A nanobody against the C-terminal region of EngB

The surface covered by this nanobody lay on the probable GTP-binding protein EngB from Candidatus Kinetoplastibacterium. It took in the last helix and the tail after it, together with the target's N-terminus and a neighbouring stretch of strand. All structures here were predicted, and every outcome came from scoring those models rather than from experiment.

Target sequence: MSLLHTASFYISSQRTNQLPPESEPEICFLGRSNVGKSTAINIITNQKRLAFSSKTPGRTRLINMFSLKKNENIFGYLVDIPGYGYSTLSTKEQKDIGITITDYIKNRKSIESFVLLLDVRRGITSLDLQLINLINPLNKPLVILITKTDKLNYEKRIKTKNHIEKQLESFNNIKTIINFSAKQKTGVSELSDYIERLILFKKDRI

Starting nanobody: QVQLVESGGGLVQAEGSLRLSCLVSGDISSFYLMGWYRQAPGKQREFVARITGSGLTEYADSVRGRFTISKDNSKKTLYLQMGSLQPEDTAVYYCRLIDYDSYWGQGTQVTVSS

Predicted structure:
């Protein structure tokens, strides 16, 4: 029985102050447009269309929350933040997305962990680094997913992971770096186990 | 109605082993988190080990490497295999199941003599 398979759409919002009151743990997914964020969410929840692709610009400018629940009891949320760096958006639209991302990250205290997706072929971009630097002083765990690793053989996957680890070694909040492929199901269990552990162990209070 | 019945406690020599069982009257596969806790005389109840419905485990530092938690869904039973027991492991051991609300057993005494 996996808690992640209970995921269902809960709410969408353009702004953080329109989200429901903070209560249960939130796991925040971040990444550039088209990095595979929606696909990763759909794979770990075992659902085809829970999260939407960022290929249609207007559909991904919202914060989307997905509840993890049994019956009416919510254990936590997966939060899908708008993708950044989408080249077909105007300068104003990109700035608005940046404001939304920054506001959510800085002001939403229910966030227990961040998951940042990086495309293996692009590596760490300047926008990714800005985001990592924004998260670092919050002292909350950050998981790095290196996506689309099915494009690389085993040796190149190890080399790429090691290179990224070296680039990020100065950040003390990085919990793990996972080679992830939705197509090959690589890293799916590792990510799923991390999230399930984080949410469920919060319920173990005396 | 969920009922939890612990068994397998008793007196054992230091360095010995015991296996605790927790029989669940309901469907154990419906719980997202299961665990063992203990309370020594004059101390607060403390975490020992836990396992998720999907099989992920966590242990207190004091028991890591010596104790193993497991479950058997078909037998509706949660287990704690305790090895290399020391006098400081002496306590009442409680089974706990969590589905959002939590359920506790009545406990089973484990006494480790030196």
């Amino acid at each position: 029985m996996s808690l992640l398979h209970t995921a269902s759409f809960y709410i969408s919002s353009q702004r953080t102050n329109q989200l429901p009151p903070e209560s249960e743990p939130e796991i925040c997914f971040l990444g550039r447009s088209n990095v595979g964020k929606s696909t990763a969410i759909n794979i770990i929840t075992n659902q085809k269309r829970l999260a939407f692709s960022s290929k249609t610009p207007g559909r991904t400018r919202l914060i989307n929350m997905f509840s993890l629940k049994k019956n009416e009891n919510i254990f936590g949320y997966l939060v899908d933040i708008p993708g950044y760096g989408y080249s077909t958006l105007s300068t104003k639209e990109q700035k608005d997305i940046g404001i939304t991302i920054t506001d959510y990250i800085k002001n939403r205290k229910s966030i227990e962990s961040f998951v940042l997706l990086l495309d293996v072929r692009r590596g760490i971009t300047s926008l990714d680094l800005q985001l990592i630097n924004l998260i670092n002083p919050l002292n909350k765990p950050l998981v790095i997913l290196i996506t689309k690793t099915d494009k690389l053989n085993y040796e190149k996957r190890i080399k790429t992971k090691n290179h990224i680890e070296k680039q990020l070694e100065s950040f003390n909040n990085i919990k793990t770096i996972i080679n992830f492929s939705a197509k090959q199901k690589t890293g799916v269990s590792e990510l799923s186990d991390y999230i399930e552990r984080l949410i469920l162990f919060k319920k173990d209070r005396i | 109605q969920v009922q939890l019945v612990e068994s397998g406690g008793g007196l054992v020599q230091a360095e010995g082993s015991l296996r605790l069982s927790c029989l669940v009257s309901g469907d154990i596969s419906s719980f997202y988190l299961m665990g063992w806790y203990r309370q020594a005389p004059g101390k607060q109840r403390e975490f020992v080990a836990r396992i998720t419905g999907s099989g992920l485990t966590e242990y207190a530092d004091s028991v890591r490497g010596r104790f193993t938690i497991s479950k058997d869904n078909s037998k509706k039973t949660l287990y704690l295999q305790m090895g290399s027991l020391q006098p400081e492991d002496t306590a009442v051991y409680y089974c706990r199941l969590i589905d959002y609300d939590s359920y506790w057993g009545q406990g089973t005494q484990v006494t480790v003599s030196s």

Residues are numbered sequentially along each chain, not by an antibody scheme. At the start, the binder's Tyr32 in CDR1 lay among the target's Met1, Leu3, Lys70, Phe75 and Leu200. Binder residues Leu33, Arg50, Thr52 and Glu58 gathered around Phe201 of the helix. In the tail, Asp204 formed salt bridges with the binder's Arg50 and Arg96, while Asp99 in CDR3 paired with the target's Lys70. Each variant was built on, and compared with, the best design up to that point, called the template.

1. R50Q ranked worse than the starting design, which stayed as the template. The binder's Arg50, in CDR2, had rested against the target's Phe201 and formed a salt bridge with Asp204. Glutamine is shorter and neutral, and with it the complex could not be modelled reliably. Losing the charge pair was the likely cause.

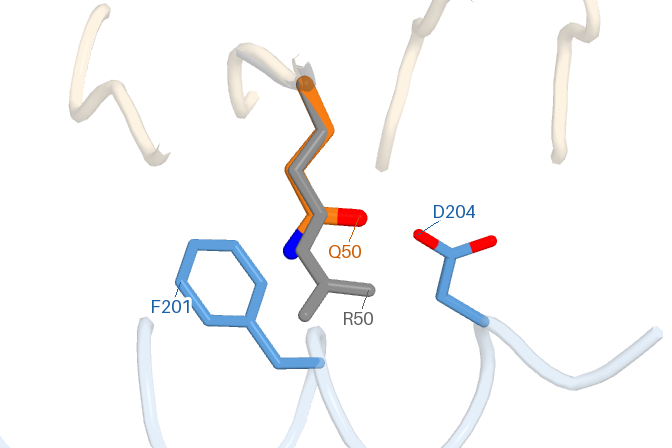
R50Q laid onto the template's pose near the target's Phe201 and Asp204, with the old side chain gray, the new one orange and target residues blue. Throughout, dashed lines are the polar contacts of just the one model drawn; only those that persist from model to model count as bonds in the text.

2. T52I + D101T also ranked worse and was dropped. Thr52 in CDR2 had touched the target's Leu200 and Phe201, while Asp101 in CDR3 had no consistent partner. Isoleucine would seem to suit such nonpolar neighbours, yet the variant had no dependable placement, and the contacts did not explain why.

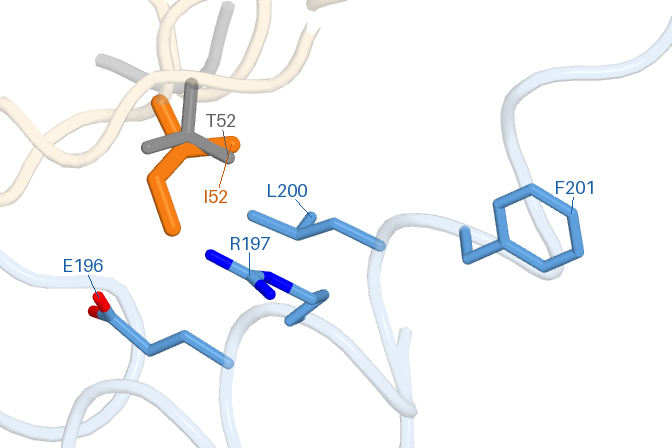
T52I beside the target's Glu196, Arg197, Leu200 and Phe201.

3. With F31I + I98K + Y100N, the variant ranked better and became the template. Position 31 stayed off the target. In CDR3, Lys98 only grazed Asp204, where isoleucine had lain against both Lys203 and Asp204. Asn100 made a hydrogen bond to the target's Asn73 but gave up the tyrosine's bond to Glu24 and its contacts with Phe75 and Lys203. Elsewhere, the binder's Arg50 gained a hydrogen bond to the Asp204 backbone and Arg96 reached Ile206, although Tyr37 lost its bond to Asp204 and Tyr32 left Leu3. This mixed exchange did not single out any replacement for credit.

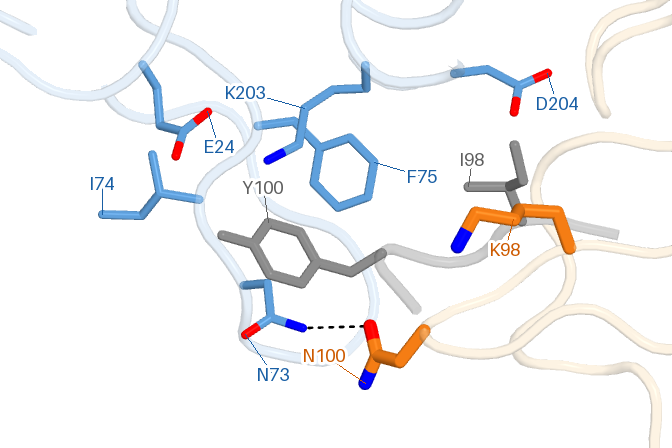
Y100N and I98K with the target's Glu24, Asn73, Phe75, Lys203 and Asp204.

4. I31T + Y32H + L56F ranked far worse, leaving the template unchanged, and its binding mode was uncertain. Ile31 had made no lasting contact, but Tyr32 had covered the target's Lys70, Phe75 and Leu200, and Leu56 in CDR2 had lain along Asp193, Glu196 and Arg197. The smaller, more polar histidine may have filled the tyrosine's site poorly, or phenylalanine may have crowded the helix.

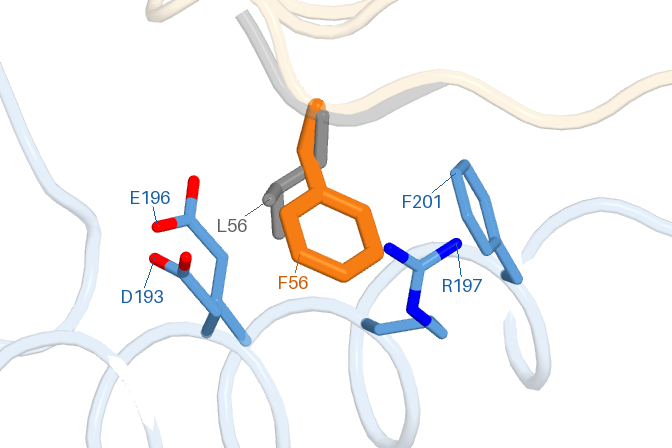
L56F laid onto the template's pose near the target's Asp193, Glu196, Arg197 and Phe201.

5. S29A + S30F + L56I was set aside after ranking far worse. In CDR1, Ser29 had been free of the target, and Ser30 had bonded through its backbone to the target's Asn71. Phenylalanine added considerable bulk to that loop, while isoleucine moved the branch of residue 56 closer to the main chain. No trustworthy complex emerged to show which mattered.

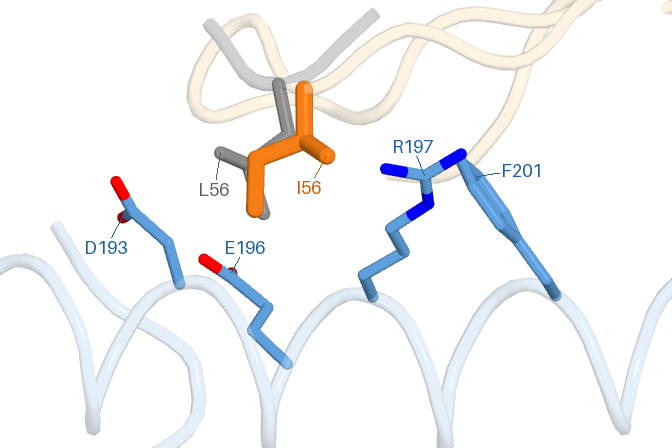
L56I with the target's Asp193, Glu196, Arg197 and Phe201.

6. G53R + K98I ranked better and was carried forward. Gly53 in CDR2 had offered the target nothing, whereas arginine reached Met1. Restoring Ile98 recovered the contacts with Lys203 and Asp204, plausibly because a nonpolar side chain sits more comfortably against a lysine than another positive charge does. The binder's Tyr32 regained Leu3 and Ser30 shifted from Asn71 back to Lys70, while Asn100 lost its bond to Asn73. Either replacement could have supplied the gain.

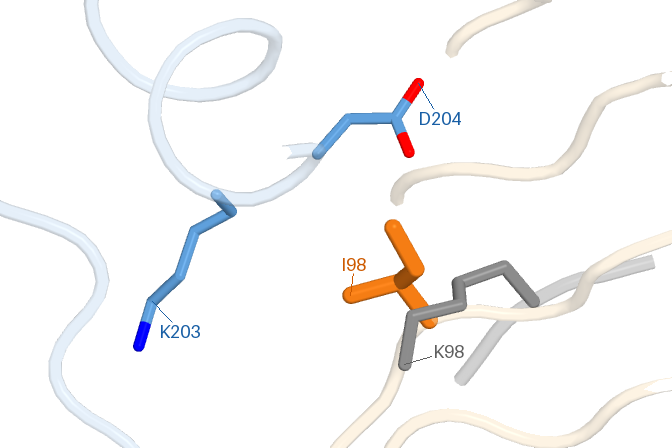
K98I against the target's Lys203 and Asp204.

7. For T52V + S54H, the ranking was far worse, and the template stood. The binder's Thr52 and Ser54 had each hydrogen-bonded to Glu196 on the target helix. Valine kept the shape of threonine without its hydroxyl, and histidine put a ring in place of the small serine. The prediction found no convincing arrangement, perhaps because of the lost bonds together with the added bulk.

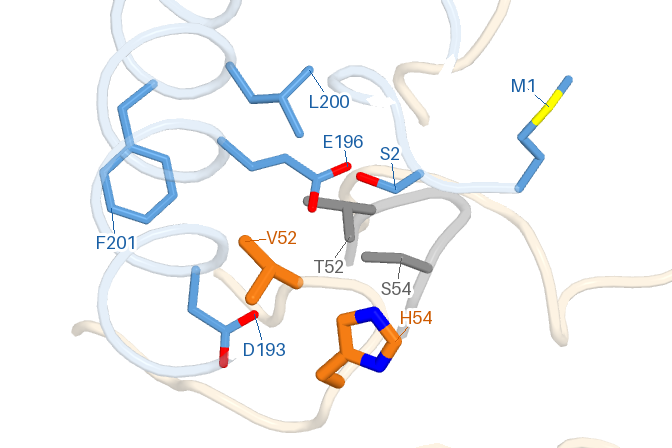
T52V and S54H near the target's Met1, Glu196, Leu200 and Phe201.

8. Y32M + R50F ranked far worse and was not kept. It removed both the binder's aromatic ring amid Leu3, Lys70, Phe75 and Leu200 and the arginine paired with Asp204. Phenylalanine might have lain against the target's Phe201, but it could not complement the aspartate. With the docking unresolved, the two effects could not be separated.

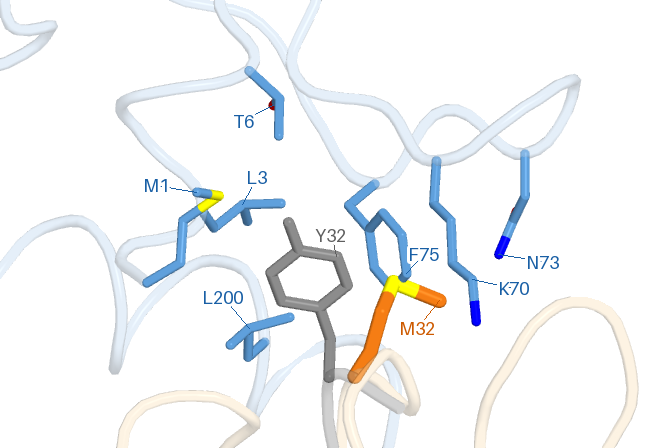
Y32M laid onto the template's pose among the target's Met1, Leu3, Lys70, Phe75 and Leu200.

9. R50H + T52K likewise ranked far worse, so the template remained. Histidine is short and mostly uncharged, a poor substitute for arginine opposite the target's Asp204. Lysine might have reached Glu196, but it also brought a charge to where threonine had met Leu200 and Phe201. Its actual contacts were unknown, since the model did not settle on a position.

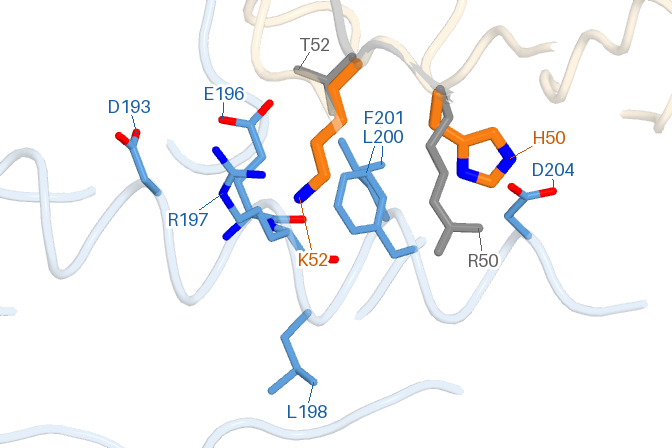
T52K and R50H laid onto the template's pose near the target's Glu196, Leu200, Phe201 and Asp204.

10. T52I + E58D + S102G ranked better and took over as the template. Ile52 gave up the hydrogen bond to Glu196 but kept Leu200 and Phe201 and added Arg197, as suited a larger nonpolar side chain on this helix face. Asp58 still touched Phe201, and position 102 in CDR3 stayed clear of the target. The binder's Arg53 gained a bond to the Met1 backbone and Ile98 reached Phe75, while Ser54 let go of Glu196. The bonds to that glutamate were therefore dispensable here. Since T52I had also been part of variant 2, its value apparently depended on the accompanying residues.

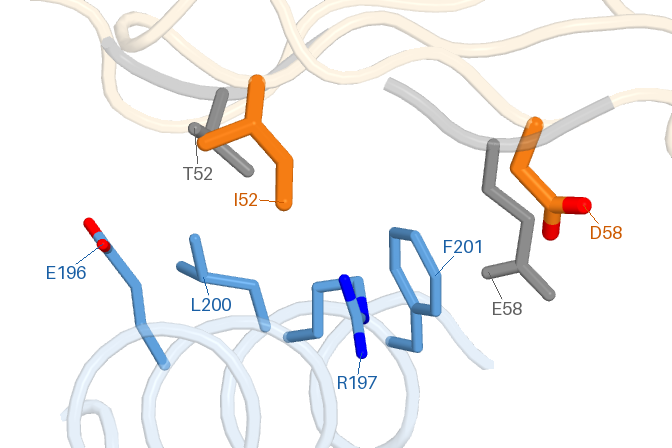
T52I and E58D with the target's Glu196, Arg197, Leu200 and Phe201.

11. On its own, R50Y ranked far worse and was discarded. Tyrosine offered a ring for the target's Phe201 and a hydroxyl for Asp204, but the complex could no longer be placed with confidence. Together with R50Q, this suggested that hydrogen-bonding ability could not stand in for the charge and reach of arginine.

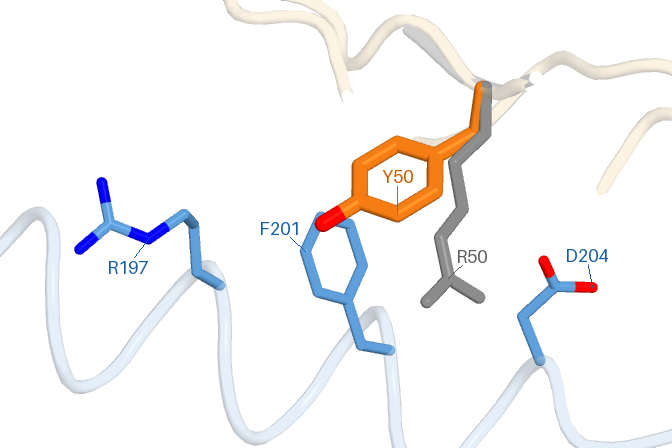
R50Y laid onto the template's pose near the target's Arg197, Phe201 and Asp204.

12. S30I + L33F ranked far worse than the template, which was retained. Ser30 had made a backbone hydrogen bond to the target's Lys70, and Leu33 had fitted against Leu200, Phe201 and Asp204. Both replacements added bulk to CDR1, and a ring at 33 may have been too large for so central a site, though no reliable model showed a clash.

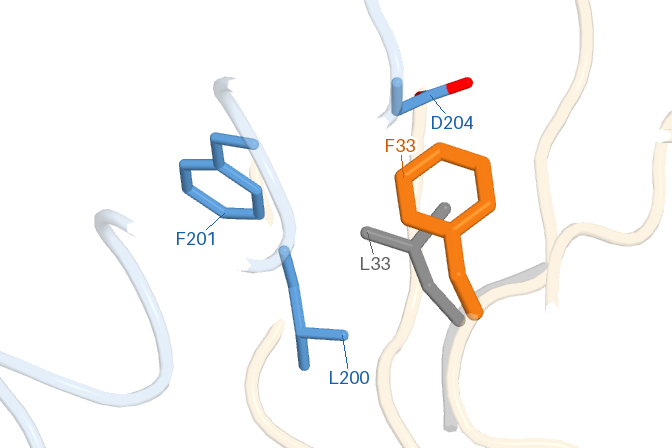
L33F laid onto the template's pose near the target's Leu200, Phe201 and Asp204.

13. Y32I + R50N + D99Y went no further, ranking far worse and lacking a credible binding mode. It took away the binder's Tyr32 ring and the salt bridges from Arg50 to Asp204 and from Asp99 to Lys70. Removing Arg50 alone had already been costly, so little could be concluded about the other positions.

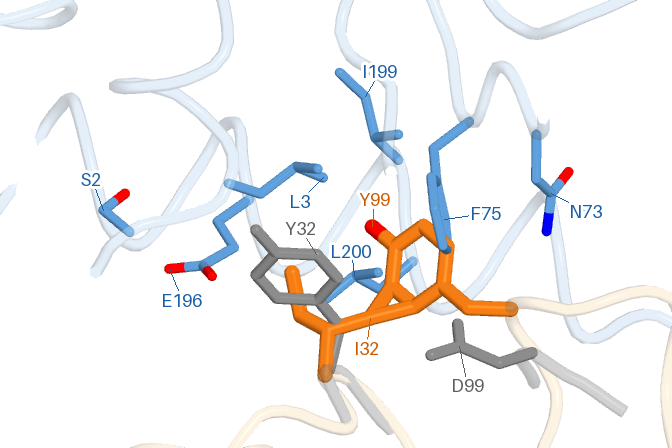
Y32I and D99Y laid onto the template's pose near the target's Leu3, Asn73, Phe75 and Leu200.

14. L56V + D101T ranked better and became the new template. Valine only brushed the target's Arg197, against which leucine had rested, and position 101 remained without a partner. The gains lay elsewhere: the binder's Arg96 made its salt bridge with Asp204, and Ile98 reached Leu200. A smaller edge residue or one less negative charge may have let the binder seat differently, but neither was tested alone.

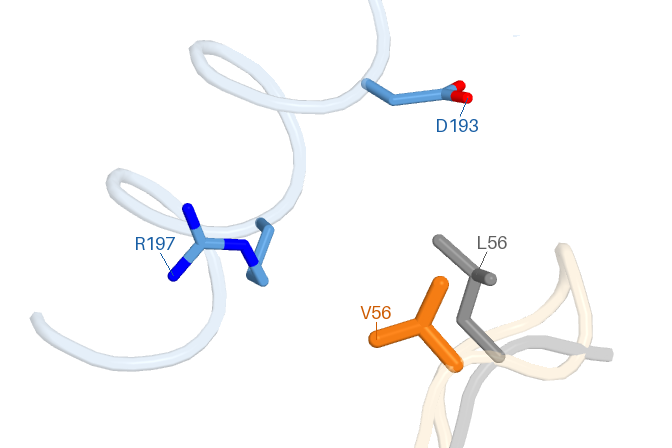
L56V beside the target's Asp193 and Arg197.

15. Y32W + L33W + R50H ranked far worse and did not displace the template. The tryptophans enlarged adjacent binder residues that had both lain against the target's Leu200. Histidine replaced an arginine that by now also bonded to the Phe201 backbone. Crowding and the loss of the Asp204 charge pair were both plausible reasons why the placement was uncertain.

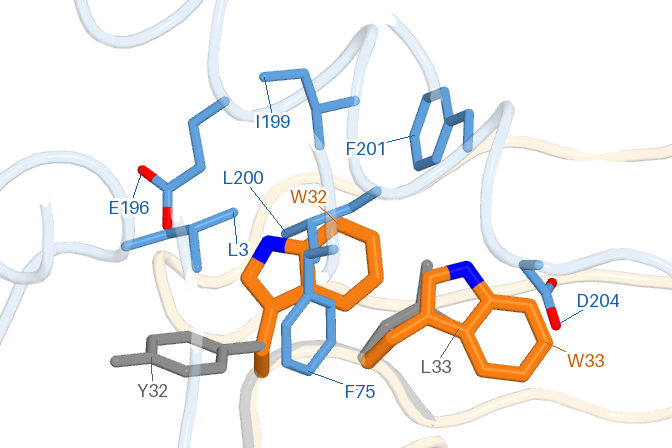
Y32W and L33W laid onto the template's pose near the target's Leu3, Phe75, Leu200, Phe201 and Asp204.

16. N100Y, restoring the original tyrosine, ranked better and was kept. Neither side chain touched the target consistently in this background, so the benefit appeared indirect, perhaps through the shape of CDR3. The binder's Ile98 gained a backbone hydrogen bond to Asn73 while losing Leu200, Asp99 came against Phe75, and Arg50 bonded to the Asp204 backbone.

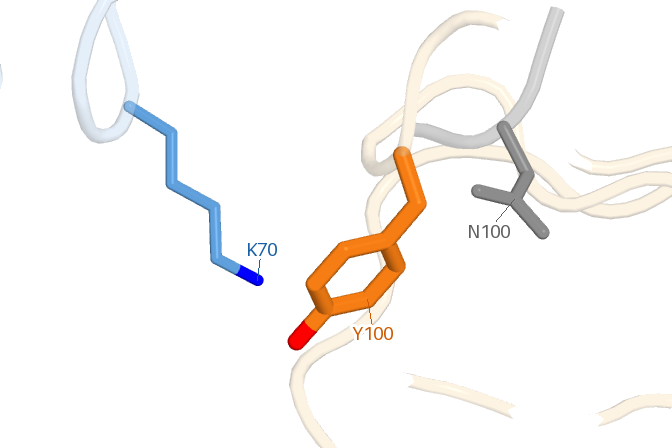
N100Y with the target's Lys70.

Variant 16 was the best design overall, ranking far better than the start, with a confidently predicted interface. It carried F31I + T52I + G53R + L56V + E58D + D101T + S102G, positions 98 and 100 having returned to their original residues.

Final nanobody: QVQLVESGGGLVQAEGSLRLSCLVSGDISSIYLMGWYRQAPGKQREFVARIIRSGVTDYADSVRGRFTISKDNSKKTLYLQMGSLQPEDTAVYYCRLIDYTGYWGQGTQVTVSS

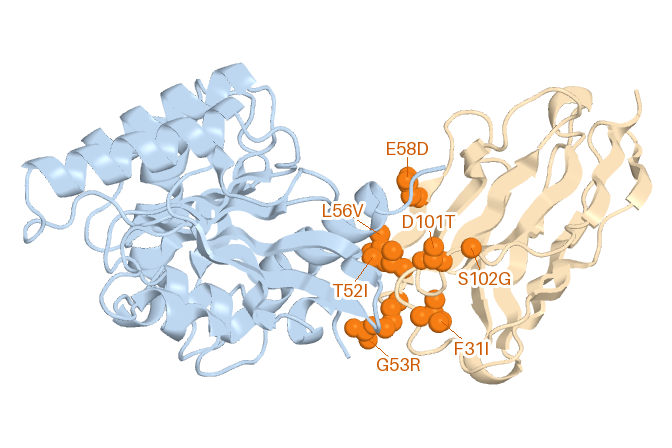
The whole final complex, with the target pale blue, the binder pale orange and side chains that differ from the start as orange spheres.

The predictions favored a binder that held the target's Asp204 with Arg50 and Arg96, helped by framework Tyr37, and covered Leu200 and Phe201 with the aliphatic Leu33 and Ile52. Arg50 had the clearest support, as every variant lacking it ranked worse. Beside this core, the favored design set Tyr32 among the target's N-terminus, Lys70, Phe75 and Leu200, the nonpolar Ile98 against Phe75 and Lys203, and the acidic Asp99 opposite Lys70. At the edges, it used Arg53 to reach Met1, accepted shorter side chains at 56 and 58, and preferred tyrosine to asparagine at 100.

The main thing to avoid was a neutral or aromatic residue at 50. Replacing Tyr32 or enlarging residues 30, 33 or 54 also accompanied much worse rankings, though always alongside other replacements, so those cautions were less certain.